Editing a minibinder against a bacterial arsenate reductase family protein

The starting design was a helical minibinder of 91 residues, modelled against a bacterial protein of the arsenate reductase family.

Target sequence: MKVVIFYEKPGCCTNAKQKAALREAGCSVIERDILHNGMSESDLASFFVNLPVEKWFNMSAPQIKNAEINPKTLDAATAMALLMQNPILIRRPLMIISKRKLCGFNQWFVQRLLKTELSAKVPIYCTHLEIETSAIAK

Starting binder: MSEEEIRKKAKELLSKMSKEDREEVLDIVSLILLNGDPKGEENVGAGENLSPELIPIIKMVLELLKKLSPDSEKNAKLFSKIVDKSIAKDQ

Here is the predicted structure of the unmutated complex.
Amino acid sequence: MKVVIFYEKPGCCTNAKQKAALREAGCSVIERDILHNGMSESDLASFFVNLPVEKWFNMSAPQIKNAEINPKTLDAATAMALLMQNPILIRRPLMIISKRKLCGFNQWFVQRLLKTELSAKVPIYCTHLEIETSAIAK
Amino acid sequence: MSEEEIRKKAKELLSKMSKEDREEVLDIVSLILLNGDPKGEENVGAGENLSPELIPIIKMVLELLKKLSPDSEKNAKLFSKIVDKSIAKDQ
Repeated sequence: MKVVIFYEKPGCCTNAKQKAALREAGCSVIERDILHNGMSESDLASFFVNLPVEKWFNMSAPQIKNAEINPKTLDAATAMALLMQNPILIRRPLMIISKRKLCGFNQWFVQRLLKTELSAKVPIYCTHLEIETSAIAK
Repeated sequence: MSEEEIRKKAKELLSKMSKEDREEVLDIVSLILLNGDPKGEENVGAGENLSPELIPIIKMVLELLKKLSPDSEKNAKLFSKIVDKSIAKDQ
């Protein structure tokens, strides 16, 4: 049985579906709250190896949607400082699977690491408007 | 360089490695291709716990796959099939 460490935003529909698919495939999923993650800069940076700076960011975050932050213009040091200060900006999920640290959910690669298929097409990003709004309204 | 020649060179490189090393190369190559880093070759070895002897092999594989297609995801899936066949034939 493979163990997956999964950094999520609690209440996110997309993260919930991703975790469910992993558990259905036989994984033990250890959840972490990305908003209260406790990681150092070094720890967080280890998830971004070989990833362009713009792909470190949760493009659905309000500060990016309102053009307050443009990830495409940031250098690595500025981007890291922003992510450390405001973890909602971090692209989700962050995962550890079979010693690999991943940023974002790529179903093909996850299935490759697990050596098994996941049950269906697993969403990459939340299709509901704002997870907080969805939770309140429902 | 034709797809057939690229496949042959990739298989030759893989045949010189253990099963574990072939899987390690596949994982790293796949991560670089899927993450879309246009300078992925320059970042090889930035990760922890990578055997230094695998770095030049990973760079050669990335260079070969780049000649095949600009579609990084397609290249990752193709290379995965090549590695799987290489491992299966040695078992």

The binder sat on the target mainly through helices 2 and 4. Its S30, L31, L34, A76, K77 and S80 gathered around the target's aromatic pair, W108 and F109. Its acidic E23, E24, D27 and D84 formed salt bridges with the target's K99, R100, R112 and K115, while the end of helix 2 and the following loop met the target loop around N50. Every structure and effect on binding here came from computation, not experiment. Each variant was built on the best design so far, the incumbent, and compared with it.

The first edit was I to E at position 28, in helix 2, where the isoleucine had only grazed the target's R100. Due to this edit, the predicted interaction was reinforced, and the variant became the incumbent. E28 formed a salt bridge with R100, so a carboxylate probably suited this basic patch better than a hydrocarbon. The binder's D27 also gained contact with the target's L113, and its N35 traded a hydrogen bond with the target's K55 for one to the backbone of the target's V49.

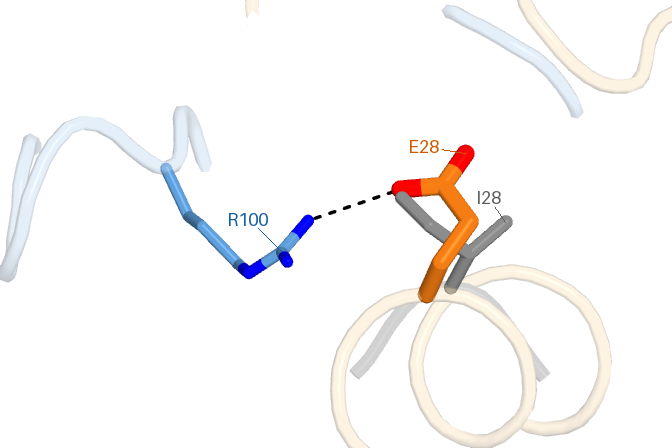
I to E at position 28 beside R100, with the old side chain in gray, the new one in orange and target residues in blue. Each close-up shows one of several predicted models, with close polar atoms joined by dashes; some don't hold up in repeat predictions, and the text doesn't count them.

Next came A to D at position 76, in helix 4, where the alanine had rested against the target's W108. The way I see it, this was a large loss for predicted binding. No reliable pose emerged. I suspect that pressing a charge against the tryptophan cost the aspartate its water without offering it a partner.

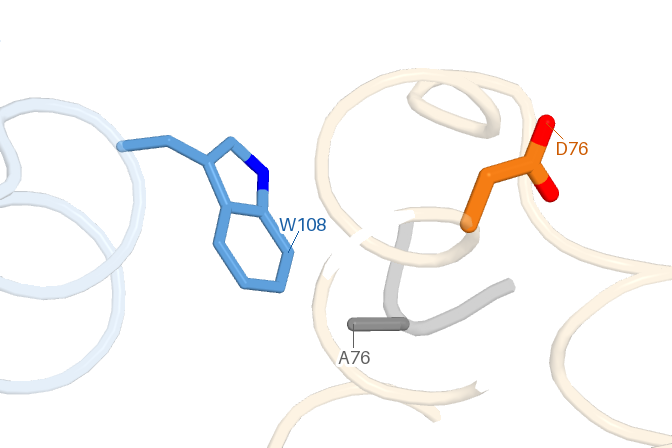
A to D at position 76 near the target's W108, with the variant laid onto the earlier pose.

The neighboring lysine also lay against the target's W108, and the next edit was K to E at position 77. For this edit, the model expected binding to fall sharply. E77 still touched W108, and the binder's D37 and N49 picked up contacts with the target's P52 and K99. Lysine offers a long aliphatic stem and a positive charge, both comfortable beside an aromatic ring, so the shorter, negative glutamate may have made a poorer contact.

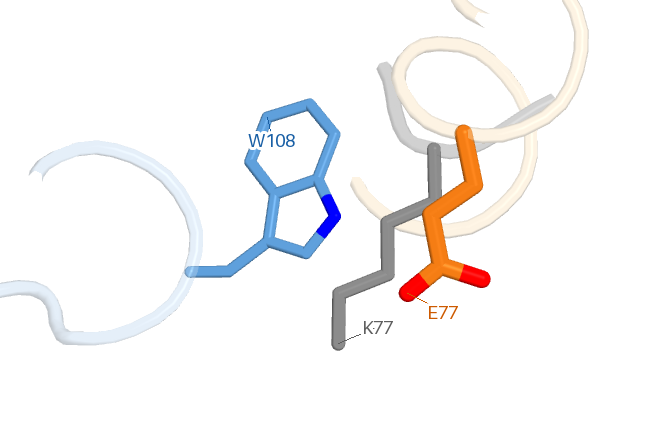
K to E at position 77 beside the target's W108.

Back in helix 2, the edit was E to N at position 24, whose glutamate only brushed the target's R100 in the incumbent. Our model estimated that this diminished binding. N24 hydrogen-bonded to R100, but elsewhere the bond between the binder's S80 and the target's R112 was among the contacts lost. A neutral amide probably gave up some of the general attraction to this basic surface.

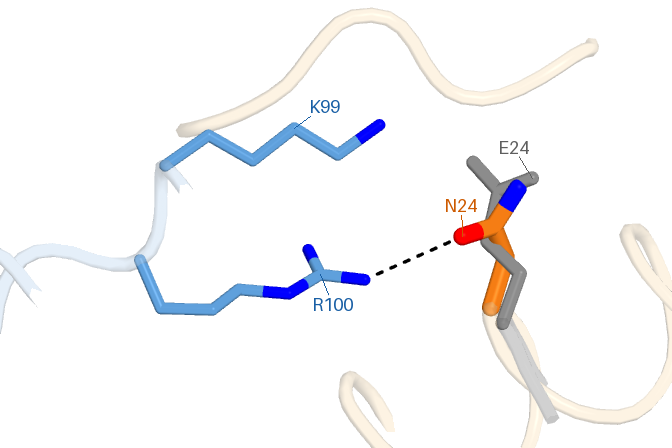
E to N at position 24 with the target's K99 and R100.

Then came S to T at position 30, where the serine was tucked against the target's W108 and F109. Due to this edit, the modelled interaction was undermined. T30 touched the same residues, so the contacts did not explain the result. Its extra methyl group may have crowded the site, or its branched side chain may have suited the helix less well.

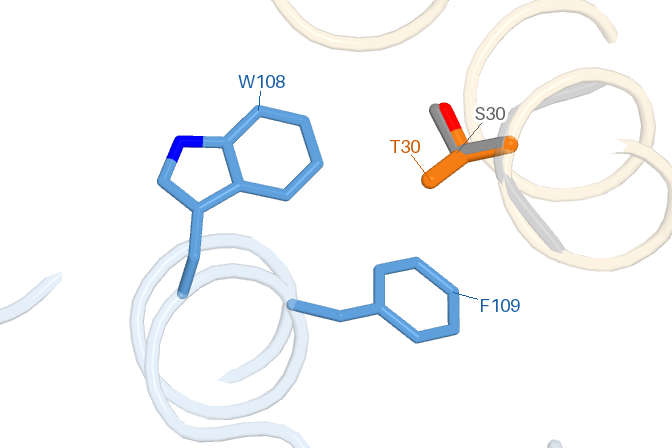
S to T at position 30 against the target's W108 and F109.

The next variant had N to M at position 35, at the end of helix 2. The asparagine had hydrogen-bonded to the backbone of the target's V49 and leaned on its N50 and L51. As I read the prediction, this was a major loss for binding. The model could not place the binder with confidence. Methionine cannot reproduce the amide's hydrogen bonding, which may have helped anchor this end of the helix.

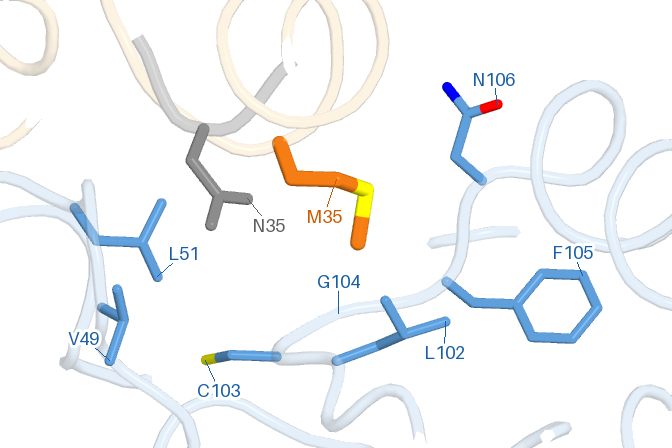
N to M at position 35 with the target's V49, L51 and L102 through N106.

In helix 4, D to Y at position 84 replaced an aspartate that had formed a salt bridge with the target's R112. For this edit, the model expected binding to fall. Y84 hydrogen-bonded to R112, while the binder's S80 lost its own bond to that arginine. The bulky, neutral phenol seemed a poor substitute for a compact, charged partner.

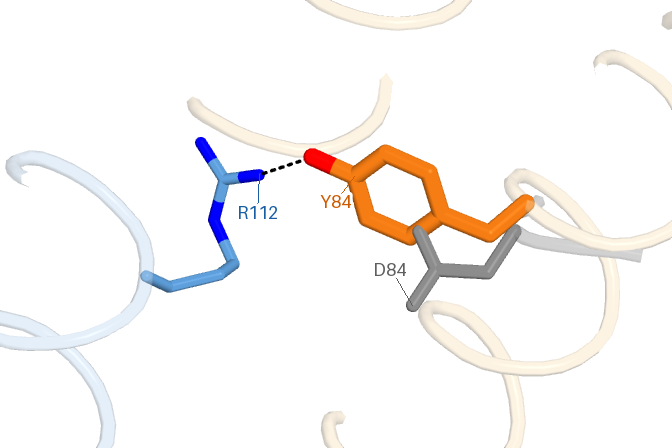
D to Y at position 84 beside the target's R112.

The following variant paired D to Y at position 27 with G to V at position 36. The aspartate had lain against the target's R100 and L113, and the loop glycine had skimmed its N50 and P52. Our model estimated that the pair greatly diminished binding. Y27 extended its contacts to the target's R112, and V36 made a backbone hydrogen bond with N50, but the binder's N35 and D37 lost their hydrogen bonds to that target loop. The missing charge or a stiffer binder loop could have been responsible, as neither edit was tried alone.

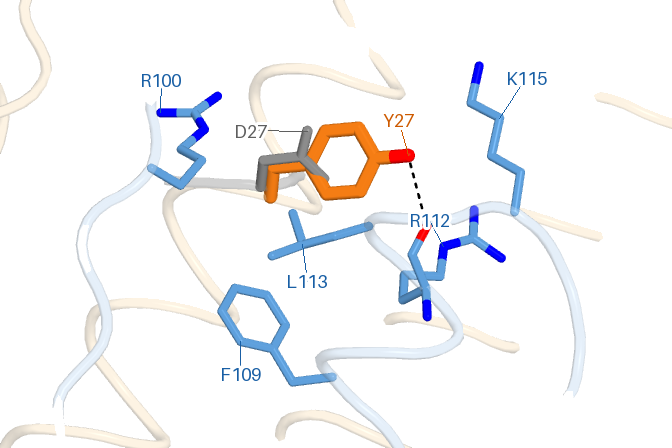
D to Y at position 27 with the target's R100, F109, R112, L113 and K115.

Another pair was L to F at position 34 and K to Y at position 77. The leucine had packed against the target's W108 and F109, and the lysine against W108. Due to these edits, the predicted interaction was severely undermined. There was no trustworthy pose to inspect. The added rings may have overfilled the space around W108, though I could not assign the effect to either one.

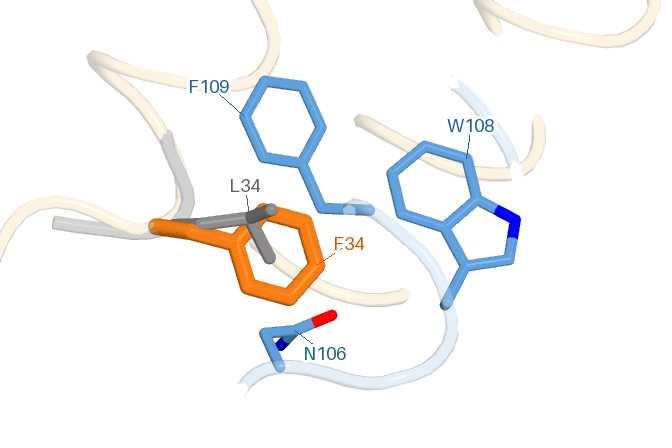
L to F at position 34 near the target's N106, W108 and F109, with the variant laid onto the earlier pose.

The next edit was E to G at position 28, where the glutamate had been paired with the target's R100. The way I see it, this was a heavy loss for predicted binding. G28 made no lasting contact with the target, and the binder's D27 and N35 lost the contacts they had gained when E28 arrived. This supported the value of the salt bridge, although glycine may also have loosened the helix.

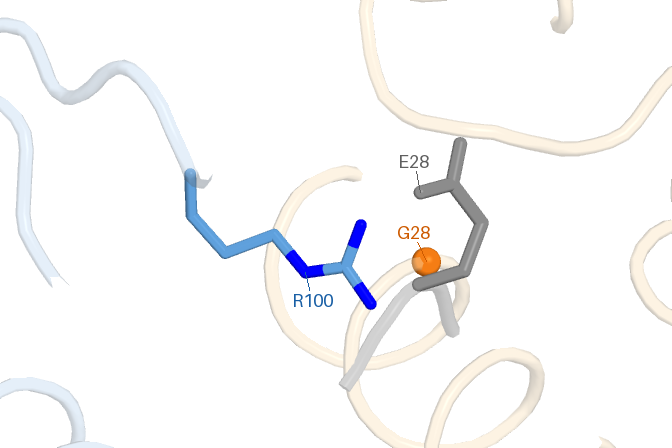
E to G at position 28 near the target's R100.

Then L to I at position 31 was combined with D to F at position 37. The leucine had touched the target's F109, while the aspartate had rested on its N50 and L51 and shared a backbone hydrogen bond with N50. For this pair, the model expected binding to fall. I31 kept F109 and reached the target's R100, but F37 only packed against N50, and the binder's D27 left the target's L113. Either branching in the helix or a large hydrophobic group in the loop could have been the cause.

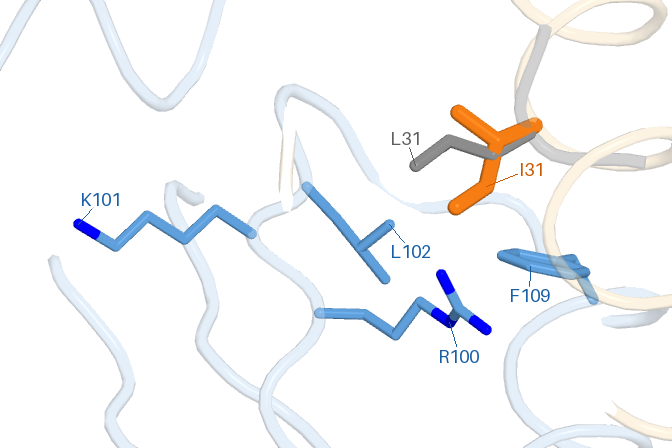
L to I at position 31 with the target's R100, K101, L102 and F109.

The next variant carried L to H at position 34 and G to P at position 36. The leucine had sat on the target's W108 and F109, with the glycine just within reach of its N50 and P52. Our model estimated that these edits diminished binding drastically. The pose was too uncertain to interpret. Histidine brought polarity to a hydrophobic contact and proline restricted the backbone at the helix exit, and either might have been enough.

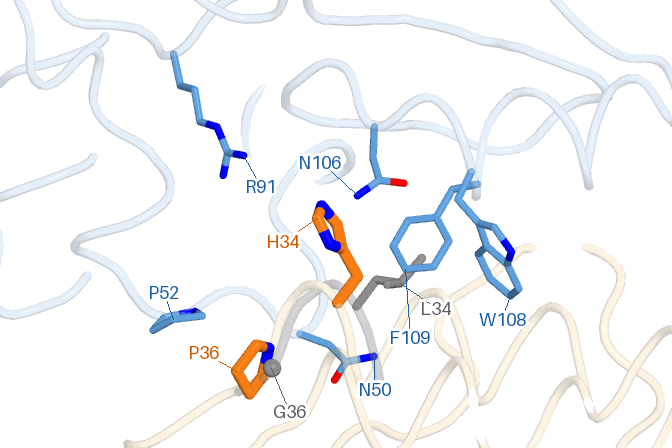
L to H at position 34 and G to P at position 36, with target residues including N50, P52, W108 and F109.

After that came D to N at position 37 together with K to A at position 89. The aspartate had contacted the target's N50 and L51, including the backbone bond to N50, while the helix 4 lysine had no steady target partner. Due to this pair, the predicted interaction was reinforced, and the variant became the incumbent, carrying E28, N37 and A89 forward. N37 packed against N50, A89 stayed clear of the target, and the binder's N43 gained a backbone hydrogen bond with N50. A neutral amide may have let the loop settle better, but no variant separated its effect from that of A89.

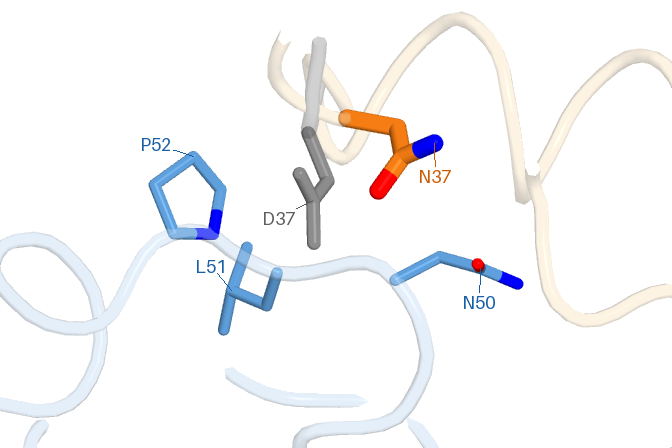
D to N at position 37 with the target's N50, L51 and P52.

Further along that loop, the edit was V to A at position 44, a residue with no persistent target contact. By my reading of the model, this was a loss for binding. A44 had no steady contact either, but the neighboring N43 lost its bond to the target's N50. The valine may have helped hold the binder's loop in shape.

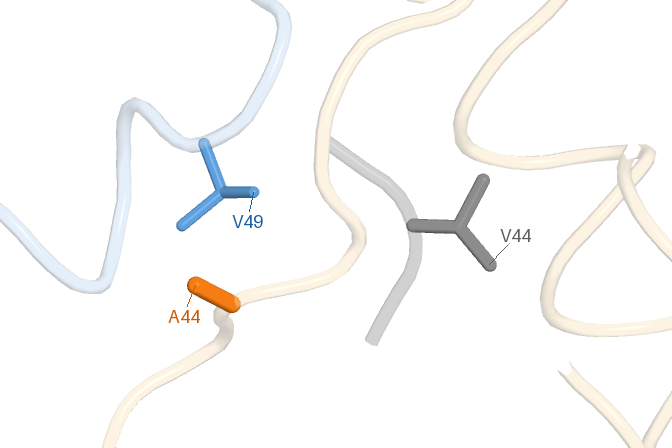
V to A at position 44 near the target's V49, with the old binder laid onto the new pose.

K to E at position 77 was then tried on the new incumbent, where the lysine still lay on the target's W108. For this edit, the model expected binding to fall steeply. E77 kept that contact, but the binder's D27 and L31 lost touch with the target's L113 and L102. Seeing this on a second background made me more inclined to think that glutamate suited the tryptophan poorly.

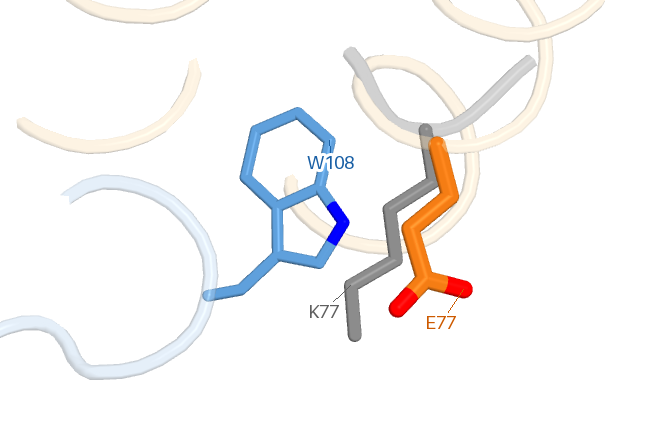
K to E at position 77 against the target's W108 in the updated design.

The next variant joined E to Q at position 73 with K to E at position 77. In helix 4, the glutamate had just grazed the target's N106, and the lysine had packed on its W108. Our model estimated that the pair diminished binding, though less than E77 alone had. Q73 hydrogen-bonded to N106 and E77 stayed against W108. The new bond, or the removal of a negative charge one turn from E77, may have offset part of the penalty.

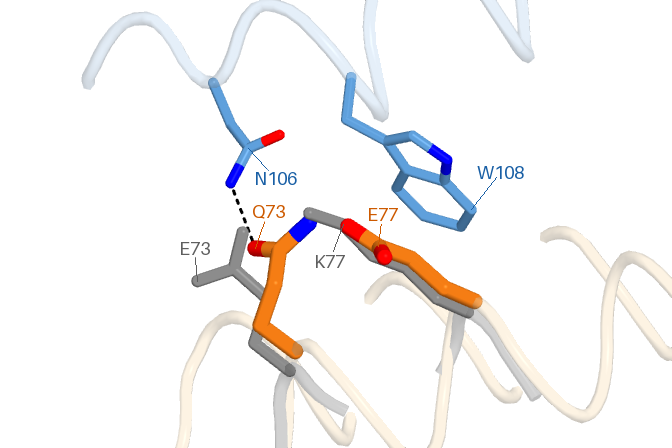
E to Q at position 73 and K to E at position 77, with the target's N106 and W108.

Another combination was V to A at position 44 with K to E at position 77, changing the loop valine that lacked a steady target contact and the lysine on the target's W108. Due to these edits, the modelled interaction was badly undermined. No dependable pose was found. Each edit had been unfavorable alone, and together they plausibly weakened both the loop and the aromatic site.

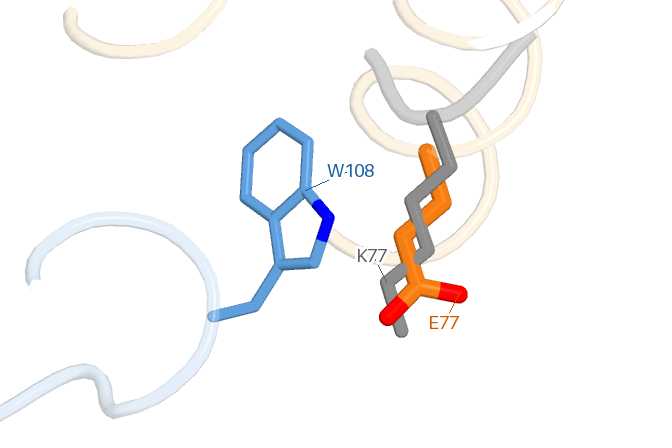
K to E at position 77 near the target's W108, in the variant also carrying V to A at position 44.

Then K to T at position 11, in helix 1, was paired with V to A at position 44. Neither original residue had made steady contact with the target. The way I see it, this was a large loss for predicted binding. Neither replacement made steady contact, but the pose shifted and the binder's N43 again lost its bond to the target's N50. The drop exceeded that for A44 alone, so T11 probably added to it, perhaps by unsettling the binder's fold, though the contacts did not show how.

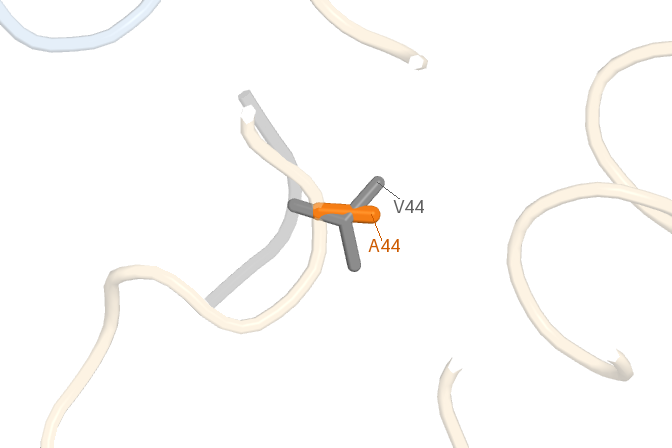
V to A at position 44, with no target residue close enough to be drawn.

The best design overall carried I to E at position 28, D to N at position 37 and K to A at position 89. Its predicted binding was far better than the starting design's, and its interface was modelled with confidence.

Final binder: MSEEEIRKKAKELLSKMSKEDREEVLDEVSLILLNGNPKGEENVGAGENLSPELIPIIKMVLELLKKLSPDSEKNAKLFSKIVDKSIAADQ

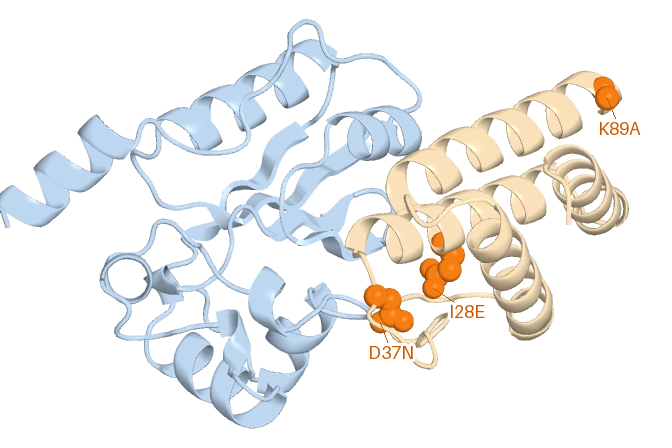
The whole final complex, with the target in pale blue, the binder in pale orange and the side chains that differ from the start as orange spheres.

For this target, the predictions favored a close fit around W108 and F109, supplied in the binder by small residues at positions 30 and 76, leucines at 31 and 34, and lysine at 77. They favored acidic binder residues facing the target's basic ones: E24 and E28 toward K99 and R100, and D84 toward R112, with D27 and the untested E23 retained nearby. At the target's V49 to P52 loop, they favored the binder's N35 for hydrogen bonding and a loop containing G36, N37 and V44, although the evidence for positions 36 and 37 came only from paired edits.

The predictions argued against putting negative charge against the target's W108, adding bulk around its aromatic pair, or swapping the binder's acids for neutral residues where they faced arginines. They also cautioned against treating binder positions such as 44 as free to change merely because they made no steady contact with the target.